# Tuning a nanobody against 2-isopropylmalate synthase

This nanobody covers a patch of helices and an adjoining loop on 2-isopropylmalate synthase from Schaalia cardiffensis, where hydrophobic side chains lie among charged ones. All structures and effects here are computed rather than measured, with each outcome resting on how a structure prediction rates the interface.

Target sequence: MGSIAELLGYSLTSEEPEDTHTRAQEDSDRIRETAMAAVLDETPLEPEAARANLRLVEDLDLDDLVLYAIIARIEHELHIQIPDASIGEWTTMEDLLTGVEAATR

Starting nanobody: DVQLVESGGGLVQPGGSLRLSCAASGFTNSLYTRGWFRQAPGKEREFIGAISLLSGSTFYAVSVKGRFTISRDNSKNTLYLQMNSLRPEDTAVYYCAADEGIYIPPNLEFAYWGQGTLVTVSS

In silico complex, binder last:
């Protein structure tokens, strides 16, 4: 853990909160989490630096090879196909997350 | 133009409970980190707790753990702070905050802030 929050005396709660429980919300959380994990696994991005407004090319230096690896992992884990036309329009992390979610519907 | 508006503050007796709300409006789709801070008169702003909207994970300051609970209602774009077993030292202006960090940032720097709601815990 070793986070700044712990150094300042903050306690960290586990990843299993009892906040909001709808089936649709839980599915959306799982889908976005899977997409984000794929990005973290295939790039040097640290979780602490992950921001919704990061640009995929300009900030993350994604080339087609890495982007394809990310997409392939997501498609495998979620059992979906993401249209190439959709992928080509993504510019930010938020675009990727919402685009993956849209492809599950 | 992001707006965060806190409500639910007021006067409460020691040992009492209060629920604060934070309604978010504007372009908030990218604001995955939401949190609560407070500032008592003459003191520095203090982190209370935060939630990641990606995962629902919550984090709390030691001073409030077990007494305060953060929850959300995404359909209303609203964050809640349930405060139980209130003490006079909980008297403060409570602020809602939001950030584009997908995970709660270790430096606890949030980009967007509400105007605050006053909670007074007094006999």
């Amino acid at each position: 853990m070793g986070s700044i929050a712990e150094l300042l005396g903050y306690s960290l709660t586990s990843e299993e909160p009892e906040d909001t429980h709808t089936r649709a919300q839980e599915d959306s959380d799982r889908i976005r989490e899977t997409a984000m994990a794929a990005v973290l696994d295939e790039t040097p991005l640290e979780p602490e630096a992950a921001r919704a407004n990061l640009r995929l090319v300009e900030d993350l230096d994604l080339d087609d090879l890495v982007l394809y690896a990310i997409i392939a992992r997501i498609e495998h884990e979620l059992h979906i196909q993401i249209p190439d036309a959709s992928i080509g329009e993504w510019t930010t992390m938020e675009d990727l997350l919402t685009g993956v979610e849209a492809a599950t519907r | 133009d992001v707006q965060l508006v806190e409500s639910g503050g007021g006067l409460v007796q020691p040992g009492g409970s209060l629920r604060l709300s934070c309604a978010a409006s504007g372009f908030t789709n990218s604001l995955y980190t939401r949190g609560w801070f407070r500032q008592a008169p003459g003191k520095e702003r203090e982190f209370i707790g935060a939630i990641s909207l990606l995962s629902g994970s919550t984090f709390y300051a030691v001073s409030v753990k077990g007494r305060f609970t953060i929850s959300r209602d995404n359909s209303k774009n609203t964050l809640y702070l349930q405060m139980n077993s209130l003490r006079p030292e909980d008297t403060a202006v409570y602020y809602c905050a939001a950030d584009e960090g997908i995970y709660i940032p270790p430096n606890l720097e949030f980009a967007y802030w509400g105007q605050g709601t006053l909670v007074t815990v007094s006999s």

Numbering is sequential along each chain and follows no antibody scheme. Substitutions are always in the binder, and each variant is built on, and compared with, the best design so far.

## 1. P106→L

P106 in CDR3 rests against target I4 and E48. With leucine, predicted binding is about the same, so proline stays. L106 keeps the I4 contact and gives up E48, which suggests that the proline ring is not essential.

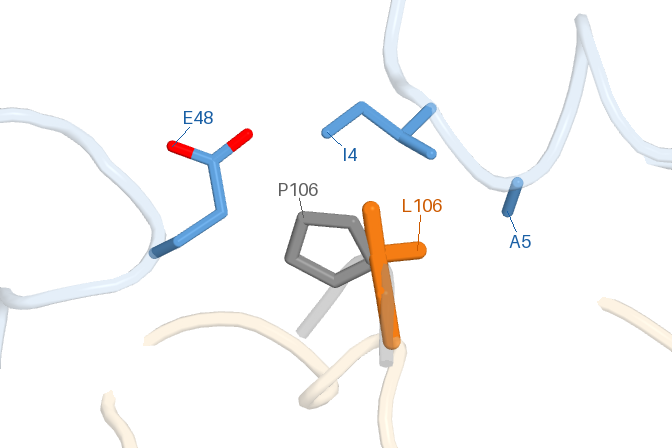
P106→L, with the old side chain gray, the new one orange, and target I4, A5 and E48 blue. The close-ups each come from a single predicted structure, whose polar contacts are dashed; the text counts only contacts that most of the models share.

## 2. Y103→R

Y103 in CDR3 lies against target M36, L40, P47 and A50. Arginine is predicted to weaken binding greatly and is dropped. The variant cannot be placed reliably, but a charged side chain is probably a poor replacement for an aromatic ring on this nonpolar patch.

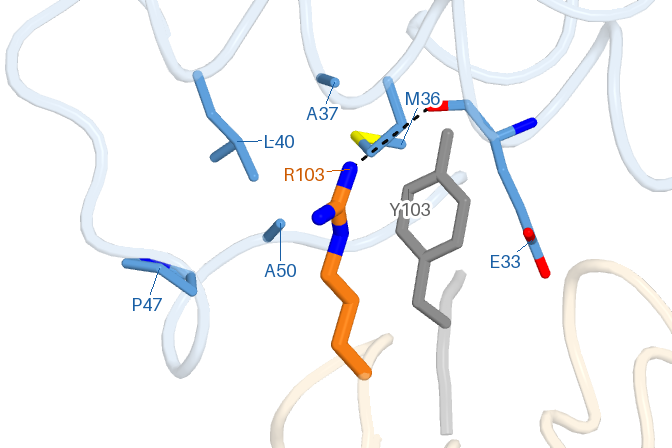
Y103→R beside target M36, L40, P47 and A50.

## 3. S30→K and Y103→R

The same arginine now comes with a substitution at CDR1's S30, which grazes target A52 and E94. This pair is predicted to bind far worse than the start. No dependable binding geometry emerges, and since Y103→R alone suffices for such a loss, we learn little about lysine.

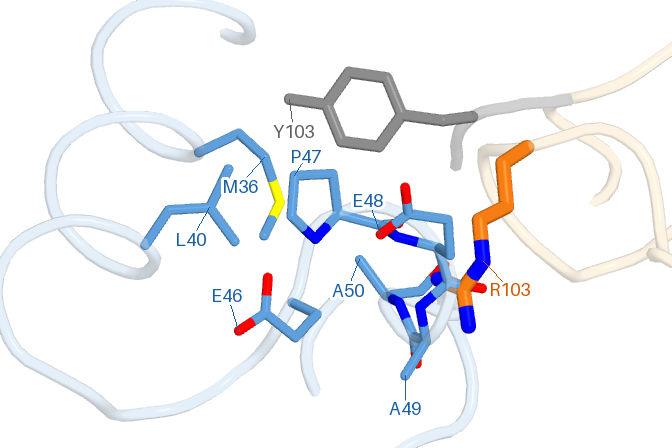
Y103→R overlaid on the earlier pose, near target M36, L40 and P47.

## 4. L54→K and I102→V

L54 in CDR2 contacts target R32, E33 and M36. I102 in CDR3 sits against target M36, A50, R51 and A52, with a backbone hydrogen bond to A50. Together, the substitutions are predicted to weaken binding sharply, and neither is kept. The new contacts are uncertain, though either change could reduce hydrophobic cover over M36.

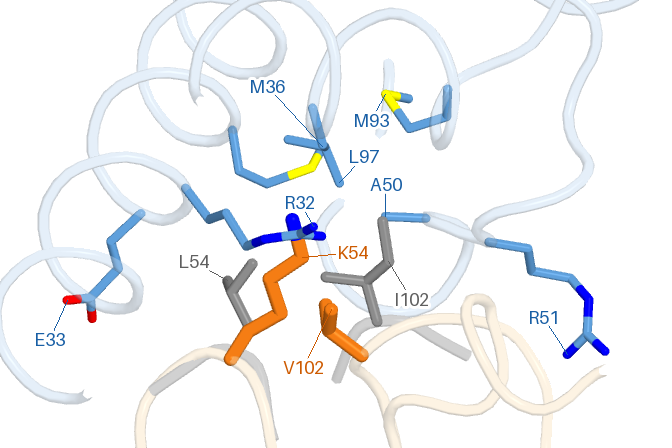
L54→K and I102→V overlaid on the earlier pose, with target R32, E33, M36 and A50.

## 5. S57→G and D99→G

S57 in CDR2 brushes target S14, E15 and P17, while D99 in CDR3 forms a salt bridge with target R51. The variant is predicted to bind worse and is set aside. Its placement is unresolved; losing the salt bridge or loosening the loops with glycines could be responsible.

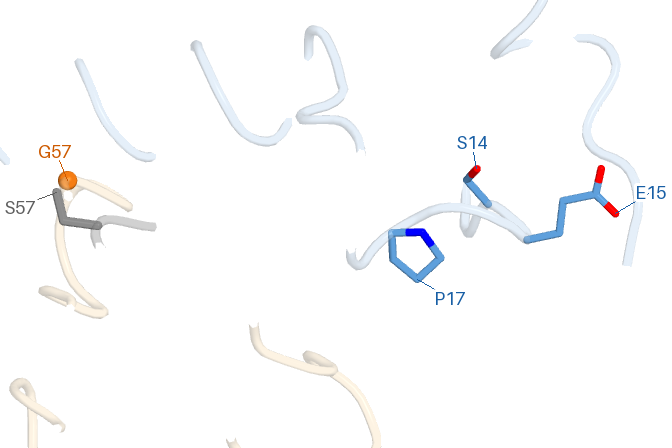
S57→G near target S14, E15 and P17.

## 6. F59→I and D99→P

F59 in CDR2 leans on target L12, and binder D99 pairs with target R51. Replacing both is predicted to make binding much weaker, so the start remains the best design so far. There is no trustworthy complex to inspect. Proline removes the charge and may distort CDR3, but its effect cannot be separated from isoleucine's.

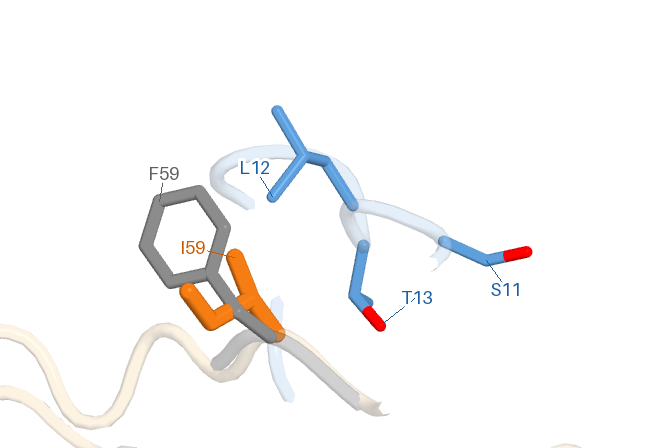
F59→I overlaid on the earlier pose, beside target S11, L12 and T13.

## 7. F59→V

Here F59, with its contact to target L12, changes alone. Valine is predicted to strengthen binding and is carried forward. V59 meets target Y10 instead, while framework contacts from V62 to target S11 and from S71 to target D19 disappear. A smaller side chain may let this stretch of the target settle more comfortably.

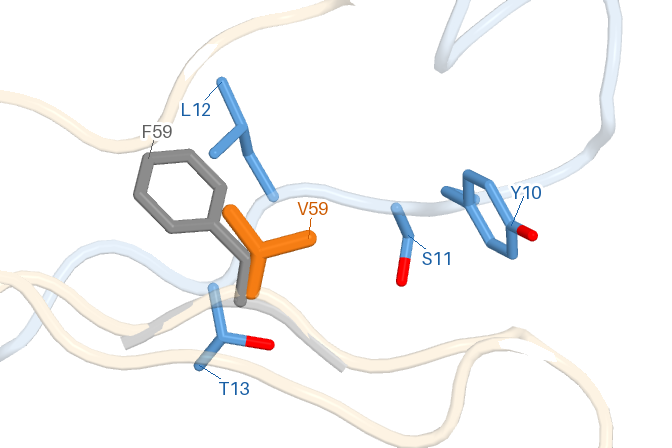
F59→V with target Y10, S11, L12 and T13.

## 8. P106→W and L108→Y

In the best design so far, CDR3's P106 contacts target E48, and its neighbor L108 only skims target Y10. With two aromatics, the nanobody is predicted to bind worse, and both are discarded. W106 reaches target I4, Y108 settles against Y10, and binder N74 loses a hydrogen bond to target Q25. The extra bulk may shift the binder unfavorably.

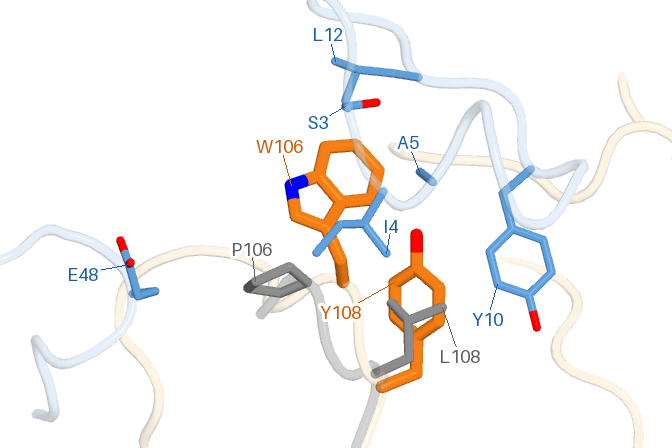
P106→W and L108→Y near target I4, Y10 and E48.

## 9. S30→V and T58→S

Both residues make only light contact: S30 with target A52 and E94, and CDR2's T58 with target L12 and T13. The pair is predicted to bind better and becomes the best design so far. V30 packs against E94, and S58 makes a backbone hydrogen bond with T13. Binder N29 gains contact with target N53, while binder E100 loses its hold on A52 and N53. Either substitution could explain the gain.

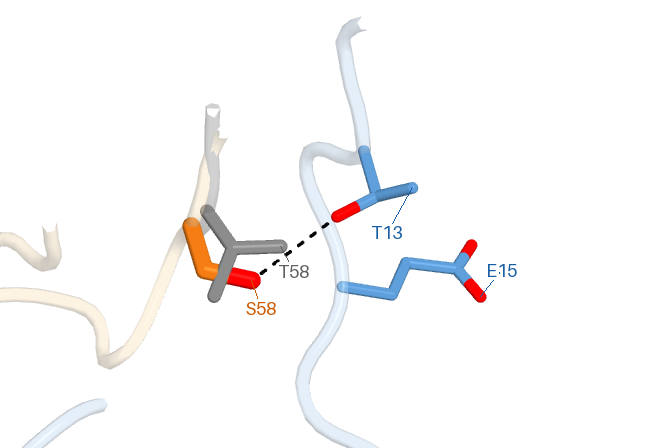
T58→S beside target T13 and E15.

## 10. I102→F and P106→G

I102 nestles against target M36, A50 and R51 and bonds to the A50 backbone, whereas P106 now hardly reaches target I4 and E48. Binding is predicted to weaken severely, so neither substitution stays. With no reliable pose, the cause is a guess: phenylalanine may be too large, or glycine may leave CDR3 too flexible.

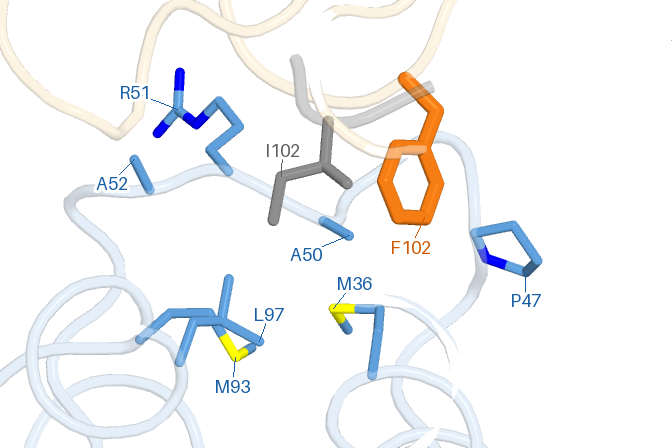
I102→F overlaid on the earlier pose, among target M36, A50, R51 and A52.

## 11. G56→E and S58→Y

G56 in CDR2 lightly touches target E15, E16 and D29, and binder S58 has its backbone bond to target T13. This combination is predicted to bind worse and is dropped. E56 presses against the like-charged D29, and Y58 only grazes the target, without the bond. Repulsion and the lost bond are both plausible costs.

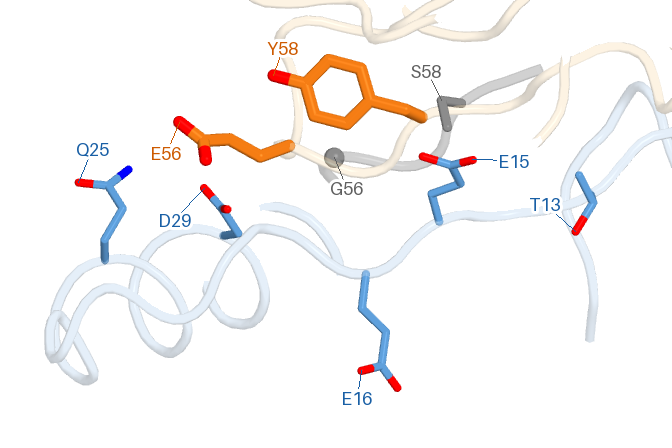
G56→E and S58→Y with target T13, E15, E16 and D29.

## 12. Y32→K and S58→N

Y32 in CDR1 packs against target A52 and E94 and hydrogen bonds to E94, while binder S58 bonds to the backbone of target T13. The substitutions are predicted to weaken binding greatly and are not retained. The resulting contacts are unclear. Lysine could in principle pair with E94 but may not replace the ring's packing, and asparagine may contribute too.

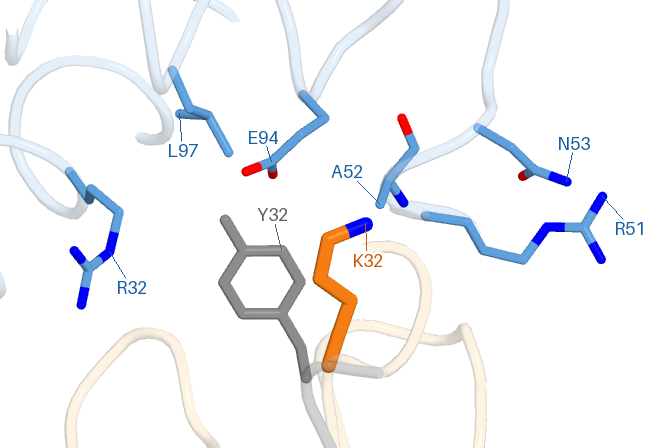
Y32→K overlaid on the earlier pose, near target R32, A52 and E94.

## 13. V30→S

V30, which rests on target E94, returns to serine while binder S58 stays. The reversion is predicted to bind worse, so valine is kept. S30 merely brushes target A52. Binder E100 regains its hydrogen bonds, but binder N29, L54 and S55 lose contacts with target N53, M36 and E33, respectively. This isolates a benefit from valine, probably through better packing of CDR1.

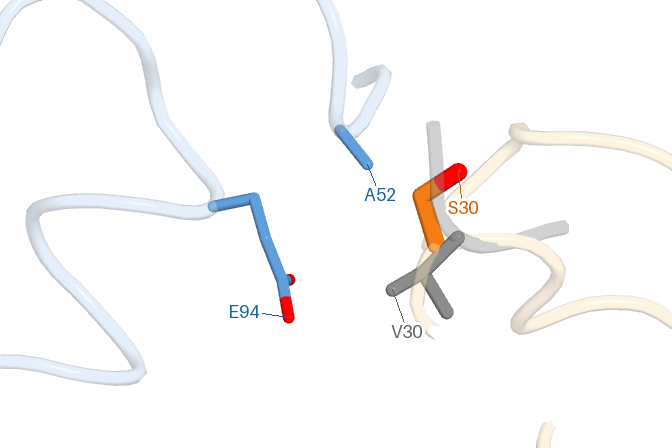
V30→S beside target A52 and E94.

## 14. V30→I and Y103→P

V30 contacts target E94, and binder Y103 covers target M36, L40, P47 and A50. Predicted binding is far worse with this pair, which is discarded. Although no clear pose emerges, losing the tyrosine is the likelier cause, given variant 2. Isoleucine's own effect remains unknown.

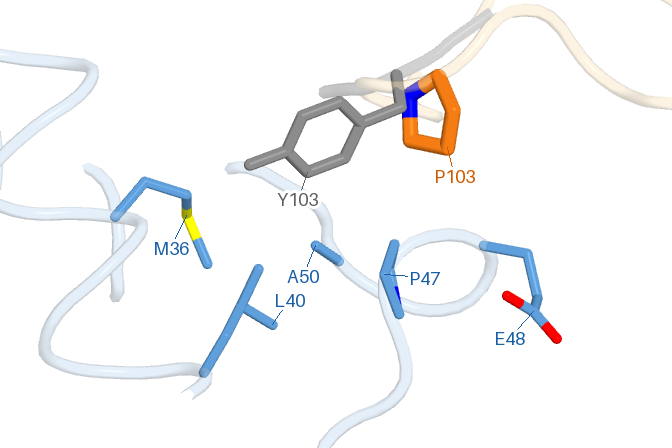
Y103→P overlaid on the earlier pose, with target M36, L40, P47 and A50.

## 15. G56→I and S57→N

These CDR2 residues sit at the fringe, G56 by target E15, E16 and D29, and S57 by target T13 and S14. Changing both is predicted to weaken binding, so the originals stay. I56 contacts D29, N57 remains peripheral, and binder S55 loses target E33. As in variant 11, the loop may prefer glycine's small size or backbone freedom, though neither variant tests that alone.

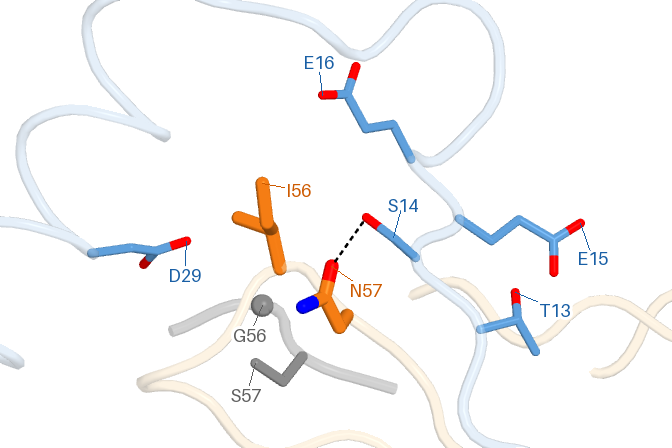
G56→I and S57→N near target S14, E15 and D29.

## 16. I51→L and S58→T

I51 in CDR2 scarcely reaches target E16, and binder S58 shares a backbone hydrogen bond with target T13. The variant is predicted to bind better, and both substitutions are kept. Neither new residue holds a steady target contact, and binder V62 loses target G9, so the contacts do not explain the gain.

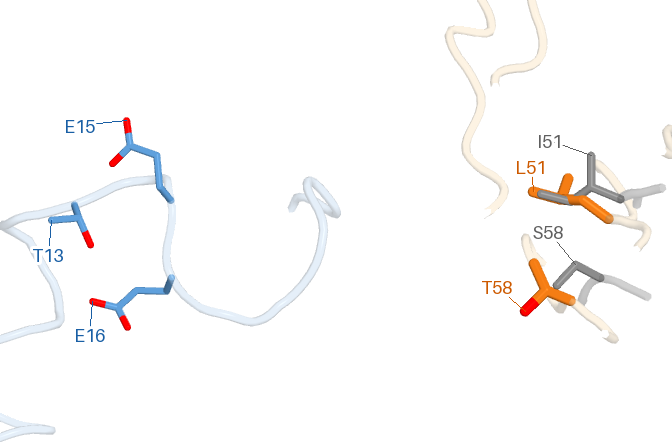
I51→L and S58→T with target T13, E15 and E16.

## The best design and what the target wants

Variant 16 is the best overall and is predicted to bind far better than the start, with moderate confidence in its modelled interface. It carries S30→V, I51→L and F59→V, with position 58 back at threonine.

Final nanobody: DVQLVESGGGLVQPGGSLRLSCAASGFTNVLYTRGWFRQAPGKEREFIGALSLLSGSTVYAVSVKGRFTISRDNSKNTLYLQMNSLRPEDTAVYYCAADEGIYIPPNLEFAYWGQGTLVTVSS

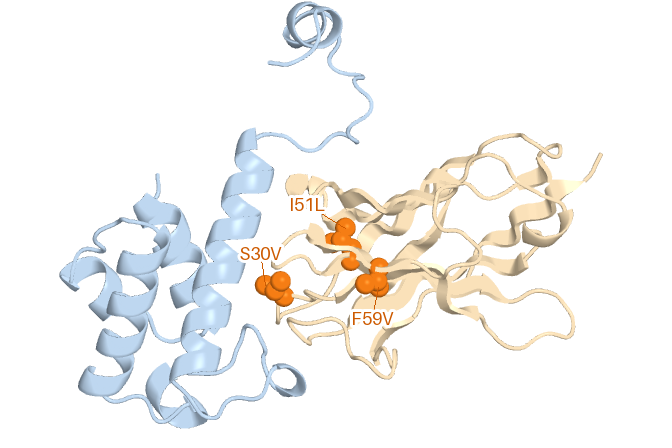
The final complex, with the target pale blue, the binder pale orange, and side chains that differ from the start as orange spheres.

The predictions favor hydrophobic cover around target M36, supplied by binder L54, I102 and the aromatic Y103, with I102 also bonding to the backbone of target A50. Of these, only Y103 is tested alone. Polar contacts surround them: binder Y32 hydrogen bonds to target R32 and E94, binder N29 to target N53, and framework R72 forms a salt bridge with target D29.

At the edges, the predictions favor valine over serine at binder position 30 and over phenylalanine at 59, while L51 and T58 are supported only as a pair. They argue most directly against arginine at 103. Paired substitutions also suggest avoiding lysine at 32 or 54, resizing I102, replacing G56 or D99, and placing bulky aromatics at both 106 and 108.